The target is an antitoxin Xre/MbcA/ParS-like toxin-binding domain-containing protein from Actinomycetota.

Target sequence: MSTQSTIARGDLRAYEESVRLATPELVERLRDLLGAKLVAYLGSVQETRAVRQWADVDDARTPSTDVVNRLRMAYRIAALLRGKDSAAVVQAWFQGMNPRLDDVAPARLLREGDLEQVGPSILAAARAFAAAG

Starting nanobody, numbered sequentially along its chain: DVQLQESGGGSVQAGGSLTLSCTASGLTYRIYVMGWYRQAPGKERELIATILRGGITNYKDSVQGRFIITRDNTGDNTKSTVTLQMNRLKPEDTAVYYCNTYDLGSKTTTWGQGTRVTVSS

A model of the two together, with the target as the first chain:
Amino acid sequence: MSTQSTIARGDLRAYEESVRLATPELVERLRDLLGAKLVAYLGSVQETRAVRQWADVDDARTPSTDVVNRLRMAYRIAALLRGKDSAAVVQAWFQGMNPRLDDVAPARLLREGDLEQVGPSILAAARAFAAAG
Amino acid sequence: DVQLQESGGGSVQAGGSLTLSCTASGLTYRIYVMGWYRQAPGKERELIATILRGGITNYKDSVQGRFIITRDNTGDNTKSTVTLQMNRLKPEDTAVYYCNTYDLGSKTTTWGQGTRVTVSS
């Protein structure tokens, strides 16, 4: 099976999960992939207690729709990359300046970017990283 | 604080070409991405092309291969010009075209006034 076919199937699986999961489970899985501090950063909160509250199925606390959409894209990317690399490598990829993204870190673009405009670039950079490894 | 000036619209026959231009002025080095949107009569505005500060592009499938976005950032960082070369135009490309800018630091979008393009069959 080619590297491109493996990445395409992995991306499709990650995408389907990202749209299917309810917010608490999405956040729980994302926290397992990226750690609570990075999820807090992506969700624009200062404390990981907020991340714990979002992941609590018995809590009515839900981030804004914009934050949920950003966390869904982050989950899609993290799940794709985790299929080929350790959690530590995935977390480093999110936080490092990326030349395919004009030397901006993927995590910053996911937190602060206009996702309609930059989302395709972030996904392309993630697929390129997965293919190289 | 960023001002946009668009130009280049008009009417052409199917198969023809047009070039749209959009010049941003102000603190333009802060503009991470510039884009072109279009809105056909009775439809929602849609993103068709983007270009990052460093020149990386993305296109909507319906224009891929026919439209070319380019970006020129002046050396003193006070002007950025984005150009959309539209080739092999089709009647379905008829729309008002808008450029916009996105400043990543301030998370601020600035829109152009819109430029009408009409493609006759």
């Amino acid at each position: 099976m080619s590297t491109q076919s493996t990445i395409a199937r992995g991306d499709l699986r990650a995408y389907e999960e990202s749209v299917r999961l309810a917010t608490p489970e999405l956040v729980e899985r994302l926290r397992d992939l990226l750690g609570a501090k990075l999820v807090a950063y992506l969700g624009s909160v200062q404390e990981t207690r907020a991340v714990r509250q979002w992941a609590d199925v018995d809590d009515a606390r839900t981030p804004s729709t914009d934050v949920v959409n950003r966390l869904r894209m982050a989950y899609r990317i993290a799940a794709l990359l985790r299929g080929k690399d350790s959690a530590a490598v995935v977390q480093a990829w999110f936080q490092g300046m990326n030349p395919r993204l004009d030397d901006v870190a993927p995590a910053r673009l996911l937190r602060e970017g206009d996702l309609e405009q930059v989302g395709p670039s972030i996904l392309a950079a993630a697929r390129a990283f997965a293919a190289a490894g | 604080d960023v001002q946009l000036q668009e130009s280049g619209g008009g009417s052409v026959q199917a198969g023809g070409s047009l070039t749209l231009s959009c010049t941003a002025s102000g603190l333009t080095y802060r503009i991470y991405v510039m884009g072109w949107y279009r809105q056909a009569p009775g439809k929602e505005r849609e993103l068709i092309a983007t270009i990052l500060r460093g020149g990386i592009t993305n296109y909507k499938d319906s224009v891929q291969g026919r439209f070319i976005i380019t970006r020129d950032n002046t050396g003193d960082n006070t002007k950025s010009t984005v150009t959309l070369q539209m080739n092999r135009l089709k009647p379905e490309d008829t729309a008002v075209y808008y450029c916009n800018t996105y400043d990543l630091g301030s998370k601020t979008t600035t829109w152009g006034q819109g430029t009408r393009v009409t493609v006759s069959s």

All structures and binding changes here are computed predictions, not measurements.

## Variant 1

In the starting binder, the first reference, Val33 in CDR1 rests against target Gln117 and Val118, while Gly54 in CDR2 grazes target Asp102. Is Val33Ile+Gly54Ala predicted to bind less or more avidly?

Less avidly, in the model. Ile33 keeps valine's contacts, and the backbones of binder Arg53 and Ala54 hydrogen-bond to Asp102. However, binder Tyr32 loses target Leu101, Val104 and Leu109, which may outweigh the gains.

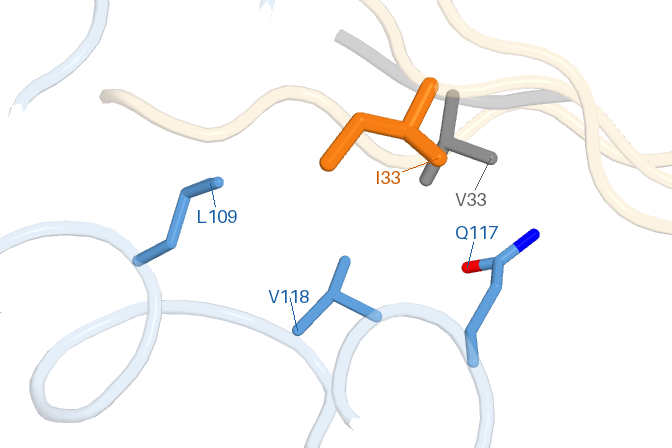
Val33Ile near target Leu109, Gln117 and Val118, with the old side chain gray, the new one orange and target residues blue. The close-ups each come from a single predicted structure, whose polar contacts are dashed; the discussion ignores those that don't recur across predictions.

## Variant 2

Binder Leu104 in CDR3 nestles among target Val104, Arg108, Leu109 and Glu112. Would you expect Leu104Tyr to help engagement?

No, it should hinder engagement severely. No reliable pose emerges, but tyrosine may be too bulky for this patch.

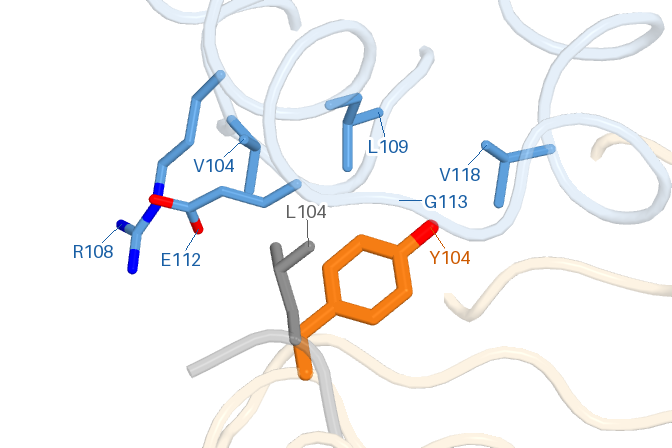
Leu104Tyr among target Val104, Arg108, Leu109 and Glu112.

## Variant 3

In CDR2, Thr50 touches target Gln117 and Leu52 touches target Leu101. Briefly: Thr50Tyr+Leu52Tyr and binding?

The pair greatly impairs predicted binding, leaving the binder's placement uncertain. The rings could crowd the interface, though either mutation might be responsible.

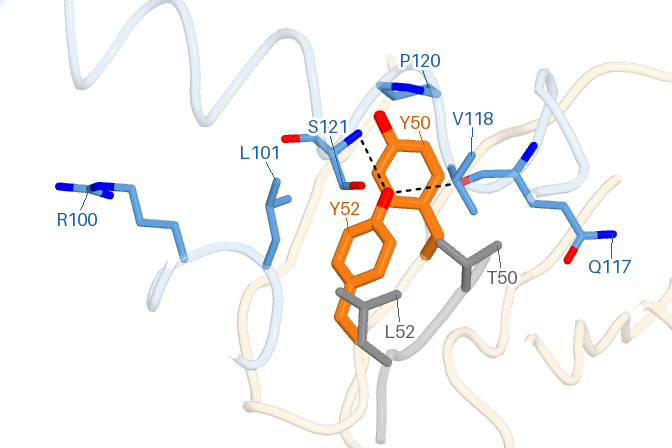
Thr50Tyr+Leu52Tyr near target Leu101, Gln117 and Val118.

## Variant 4

Binder Gly54 skims target Asp102, and binder Leu104 fills the patch around target Val104 and Leu109. Does Gly54Leu+Leu104Ile make a stronger binder, a weaker one, or no change?

A much weaker binder is predicted, with no dependable contacts to inspect. Leucine may not fit at 54, or isoleucine's branch near the backbone may spoil packing at 104.

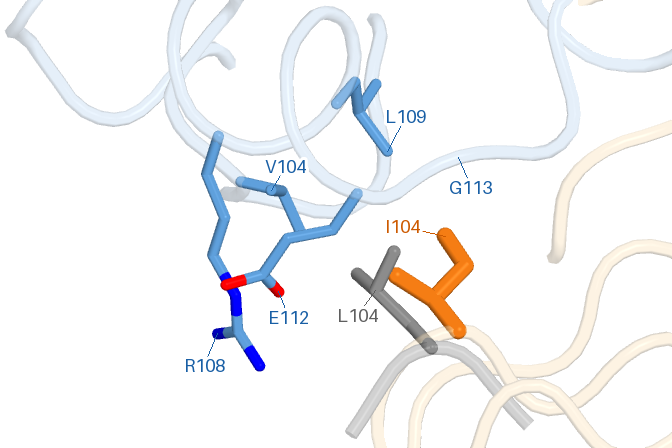
Leu104Ile among target Val104, Arg108, Leu109 and Glu112.

## Variant 5

Asn58 in CDR2 lies against target Pro120 and hydrogen-bonds to target Ser121, while binder Gly54 hardly meets target Asp102. Should Gly54Ala+Asn58Phe bind less or more avidly than the reference?

Far less avidly, by prediction. The pose is unresolved, but phenylalanine cannot reproduce asparagine's hydrogen bond, a plausible cost. Alanine may also contribute.

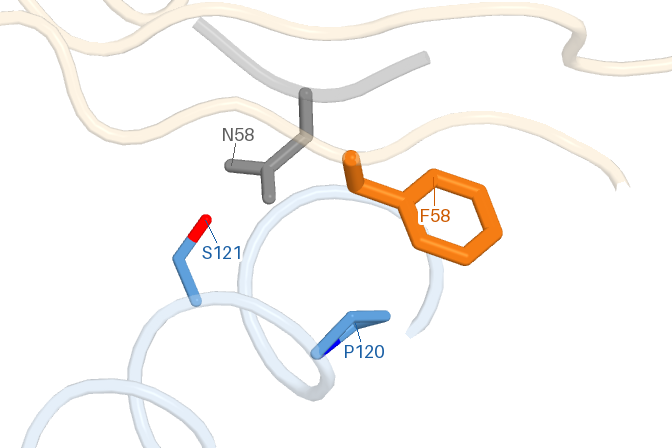
Asn58Phe beside target Pro120 and Ser121.

## Variant 6

Binder Gly54 only brushes target Asp102, and Thr109 in CDR3 has no lasting target contact. Would you expect Gly54Ser+Thr109His to help engagement?

Yes, it should help, and this variant becomes the reference. Ser54 hydrogen-bonds to Asp102, while His109 presses against target Asp114 and hydrogen-bonds to it. Framework Tyr37 gains a bond to target Gln117, although binder Leu52 leaves target Leu101. Offering donors to acidic side chains probably explains the gain, but neither mutation can be credited alone.

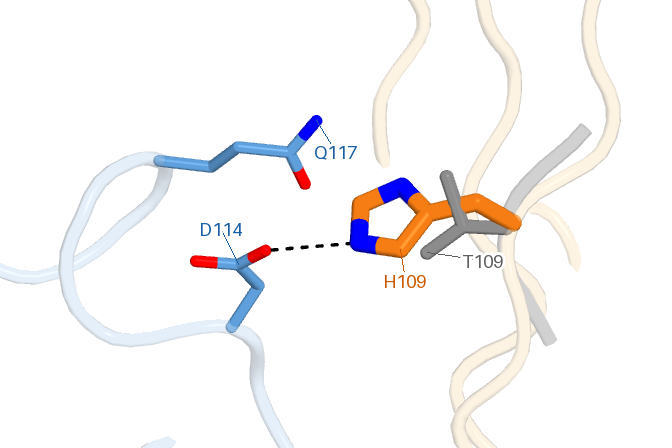
Thr109His near target Asp114 and Gln117.

## Variant 7

Binder Ser54 and His109 now bond to target Asp102 and Asp114, respectively. Briefly: Ser54Glu+His109Asn and binding?

Predicted binding is badly impaired, and no trustworthy pose results. Glutamate may repel Asp102, and the shorter asparagine may fall short of Asp114.

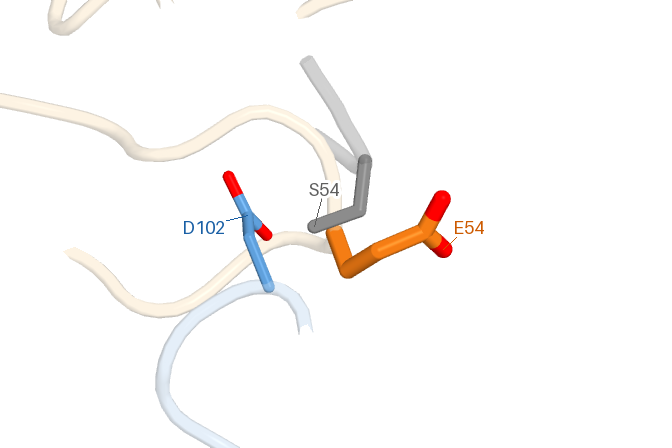
Ser54Glu beside target Asp102.

## Variant 8

The backbone of Arg53 in CDR2 bonds to target Asp102. Tyr102 in CDR3 bonds to the backbone of target Glu112 and covers target Gly113 and Asp114. Where does Arg53Phe+Tyr102Phe belong: stronger binder, weaker binder, or no change?

Weaker binder, the model says. The backbone bond at 53 survives, and binder Arg30 gains one to the Asp102 backbone. Phe102 keeps the packing but lacks the hydroxyl that held Glu112. That loss may matter, as may removing arginine's charge.

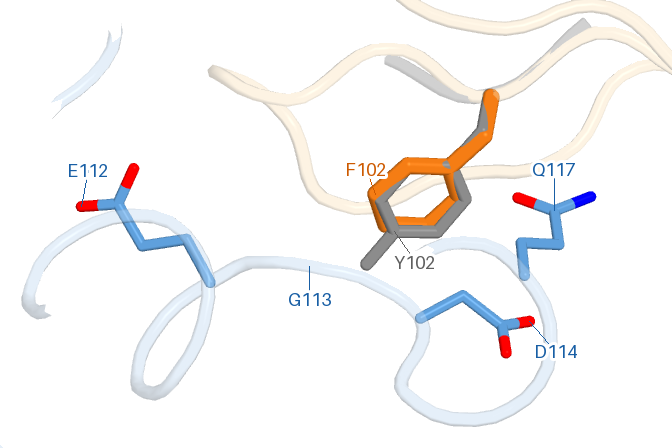
Tyr102Phe near target Glu112, Gly113 and Asp114.

## Variant 9

Asn100 in CDR3 hydrogen-bonds to target Gln117. Is Asn100Ser expected to bind less or more avidly?

Less avidly, in the prediction. Serine scarcely reaches Gln117 and is probably too short to preserve the bond.

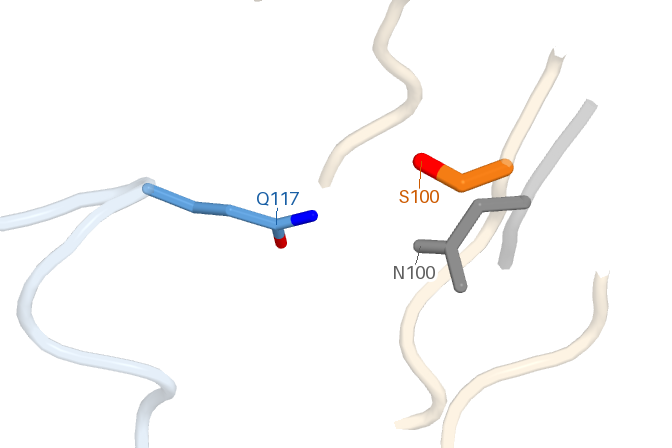
Asn100Ser beside target Gln117.

## Variant 10

Ile56 in CDR2 leans on target Arg100. Would you expect Ile56Leu to help engagement?

Yes, it should help, and it is carried into the new reference. Leu56 sits against target Ser121 instead. Binder Leu52 regains target Leu101, binder Ile31 meets target Asp102, and binder Ser54 bonds to the Arg100 backbone. Moving the side chain's branch apparently lets its neighbors settle closer.

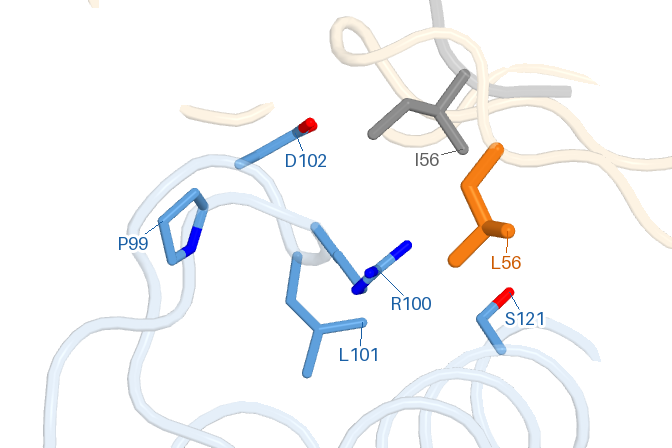
Ile56Leu near target Arg100, Leu101 and Ser121.

## Variant 11

Gly105 in CDR3 makes glancing contact with target Arg108. Briefly: Gly105Ser and binding?

Essentially no predicted effect, so the reference keeps glycine. Serine remains marginal to Arg108, while binder Leu52 replaces binder Ile31 against target Asp102. Position 105 seems peripheral.

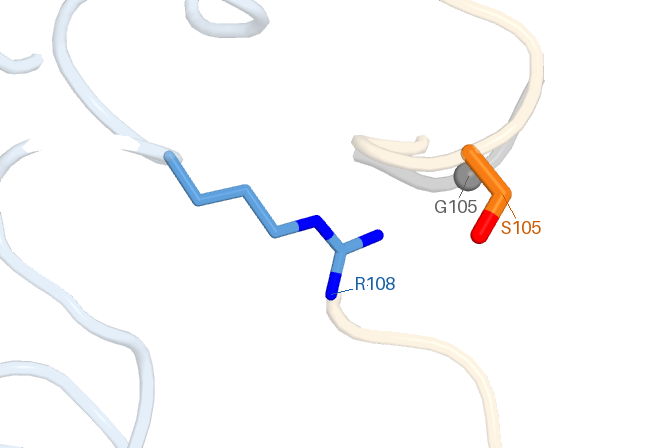
Gly105Ser beside target Arg108.

## Variant 12

Binder Tyr102 lies across target Gly113 and Asp114 and bonds to the backbone of target Glu112. How would you sort Tyr102Asn: stronger binder, weaker binder, or no change?

A far weaker binder is predicted. Asparagine loses both the packing and the bond, only grazing target Asp114 and Gln117. A polar group seems insufficient without the ring's reach and surface.

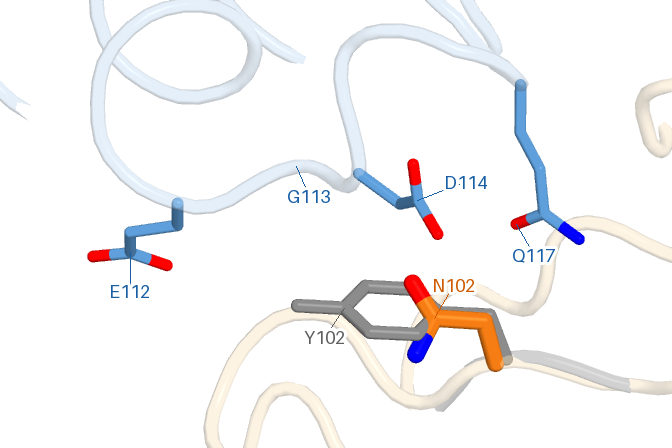
Tyr102Asn near target Glu112, Gly113, Asp114 and Gln117.

## Variant 13

Binder Asn58 touches target Pro120 and bonds to target Ser121. Should Asn58Trp bind less or more avidly?

Far less avidly, as modelled. Tryptophan retains Pro120 but loses the Ser121 bond, and binder Thr50 parts from target Gln117. Together with the variant containing Asn58Phe, this suggests that a compact polar group suits the site better than a ring.

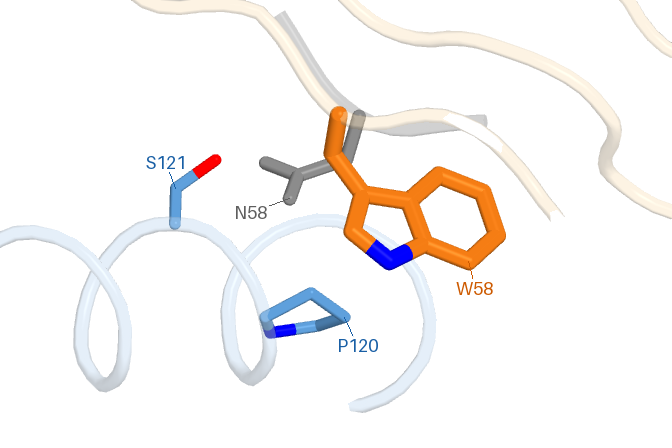
Asn58Trp beside target Pro120 and Ser121.

## Variant 14

In the current reference, Val33 rests on target Gln117. Would you expect Val33Ile alone to help engagement?

No, predicted engagement is about the same, and valine stays. Isoleucine keeps that contact, while binder Ile31 loses target Asp102. The first variant's setback may therefore reflect Gly54Ala or the combination, though the reference has since changed.

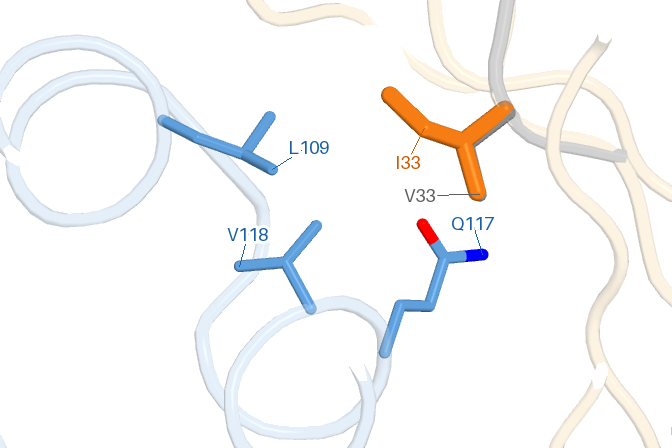
Val33Ile near target Leu109, Gln117 and Val118.

## Variant 15

Asp103 in CDR3 has no stable target partner, whereas binder His109 touches and bonds to target Asp114. Briefly: Asp103Glu+His109Thr and binding?

The pair sharply impairs predicted binding. Neither new residue holds the target, and binder Lys107 comes close to target Arg70, a like charge. Losing Asp114 is a likely cause, although that repulsion or Glu103 could contribute.

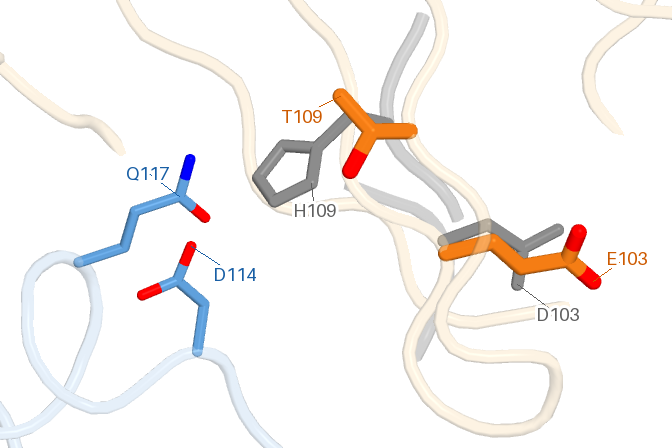
Asp103Glu+His109Thr with target Asp114 and Gln117.

## Variant 16

Binder Arg53 bonds through its backbone to target Asp102. Is Arg53Asn a stronger binder, a weaker one, or unchanged?

Weaker, by prediction. The backbone bond persists, so the contacts do not explain the result. Longer-range attraction between arginine and Asp102 would fit both this variant and the one containing Arg53Phe.

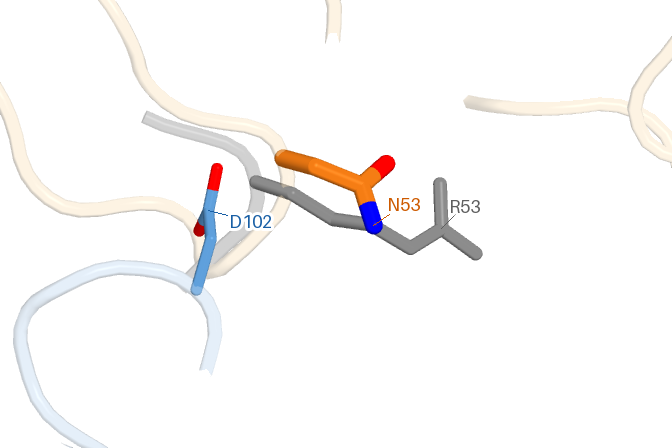
Arg53Asn beside target Asp102.

## The resulting design

The best design carries Gly54Ser+Ile56Leu+Thr109His. It has a confidently modelled interface and is predicted to bind far better than the start.

Final sequence: DVQLQESGGGSVQAGGSLTLSCTASGLTYRIYVMGWYRQAPGKERELIATILRSGLTNYKDSVQGRFIITRDNTGDNTKSTVTLQMNRLKPEDTAVYYCNTYDLGSKTHTWGQGTRVTVSS

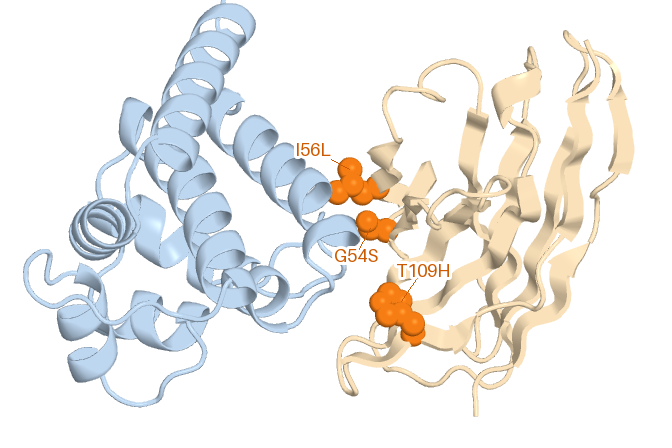
The final complex, with the target pale blue, the binder pale orange and the side chains that differ from the start as orange spheres.

## What this target wants

The predictions favor hydrogen-bond donors facing the target's aspartates: binder Ser54 at target Asp102 and binder His109 at target Asp114, although their separate contributions are unknown. They also favor binder Asn58 and Asn100, whose amides reach target Ser121 and Gln117, and retaining binder Arg53.

For packing, they favor binder Tyr102 across target Glu112 to Asp114, binder Leu104 against target Val104 and Leu109, and leucine over isoleucine at binder position 56. Binder positions 33 and 105 tolerate the small changes tried, without gain.

They argue against shortening binder residues 100 or 102 and placing large rings at 58 or 104. On less direct evidence from paired mutations, they also disfavor tyrosines at 50 and 52, and nonpolar or acidic side chains at 54.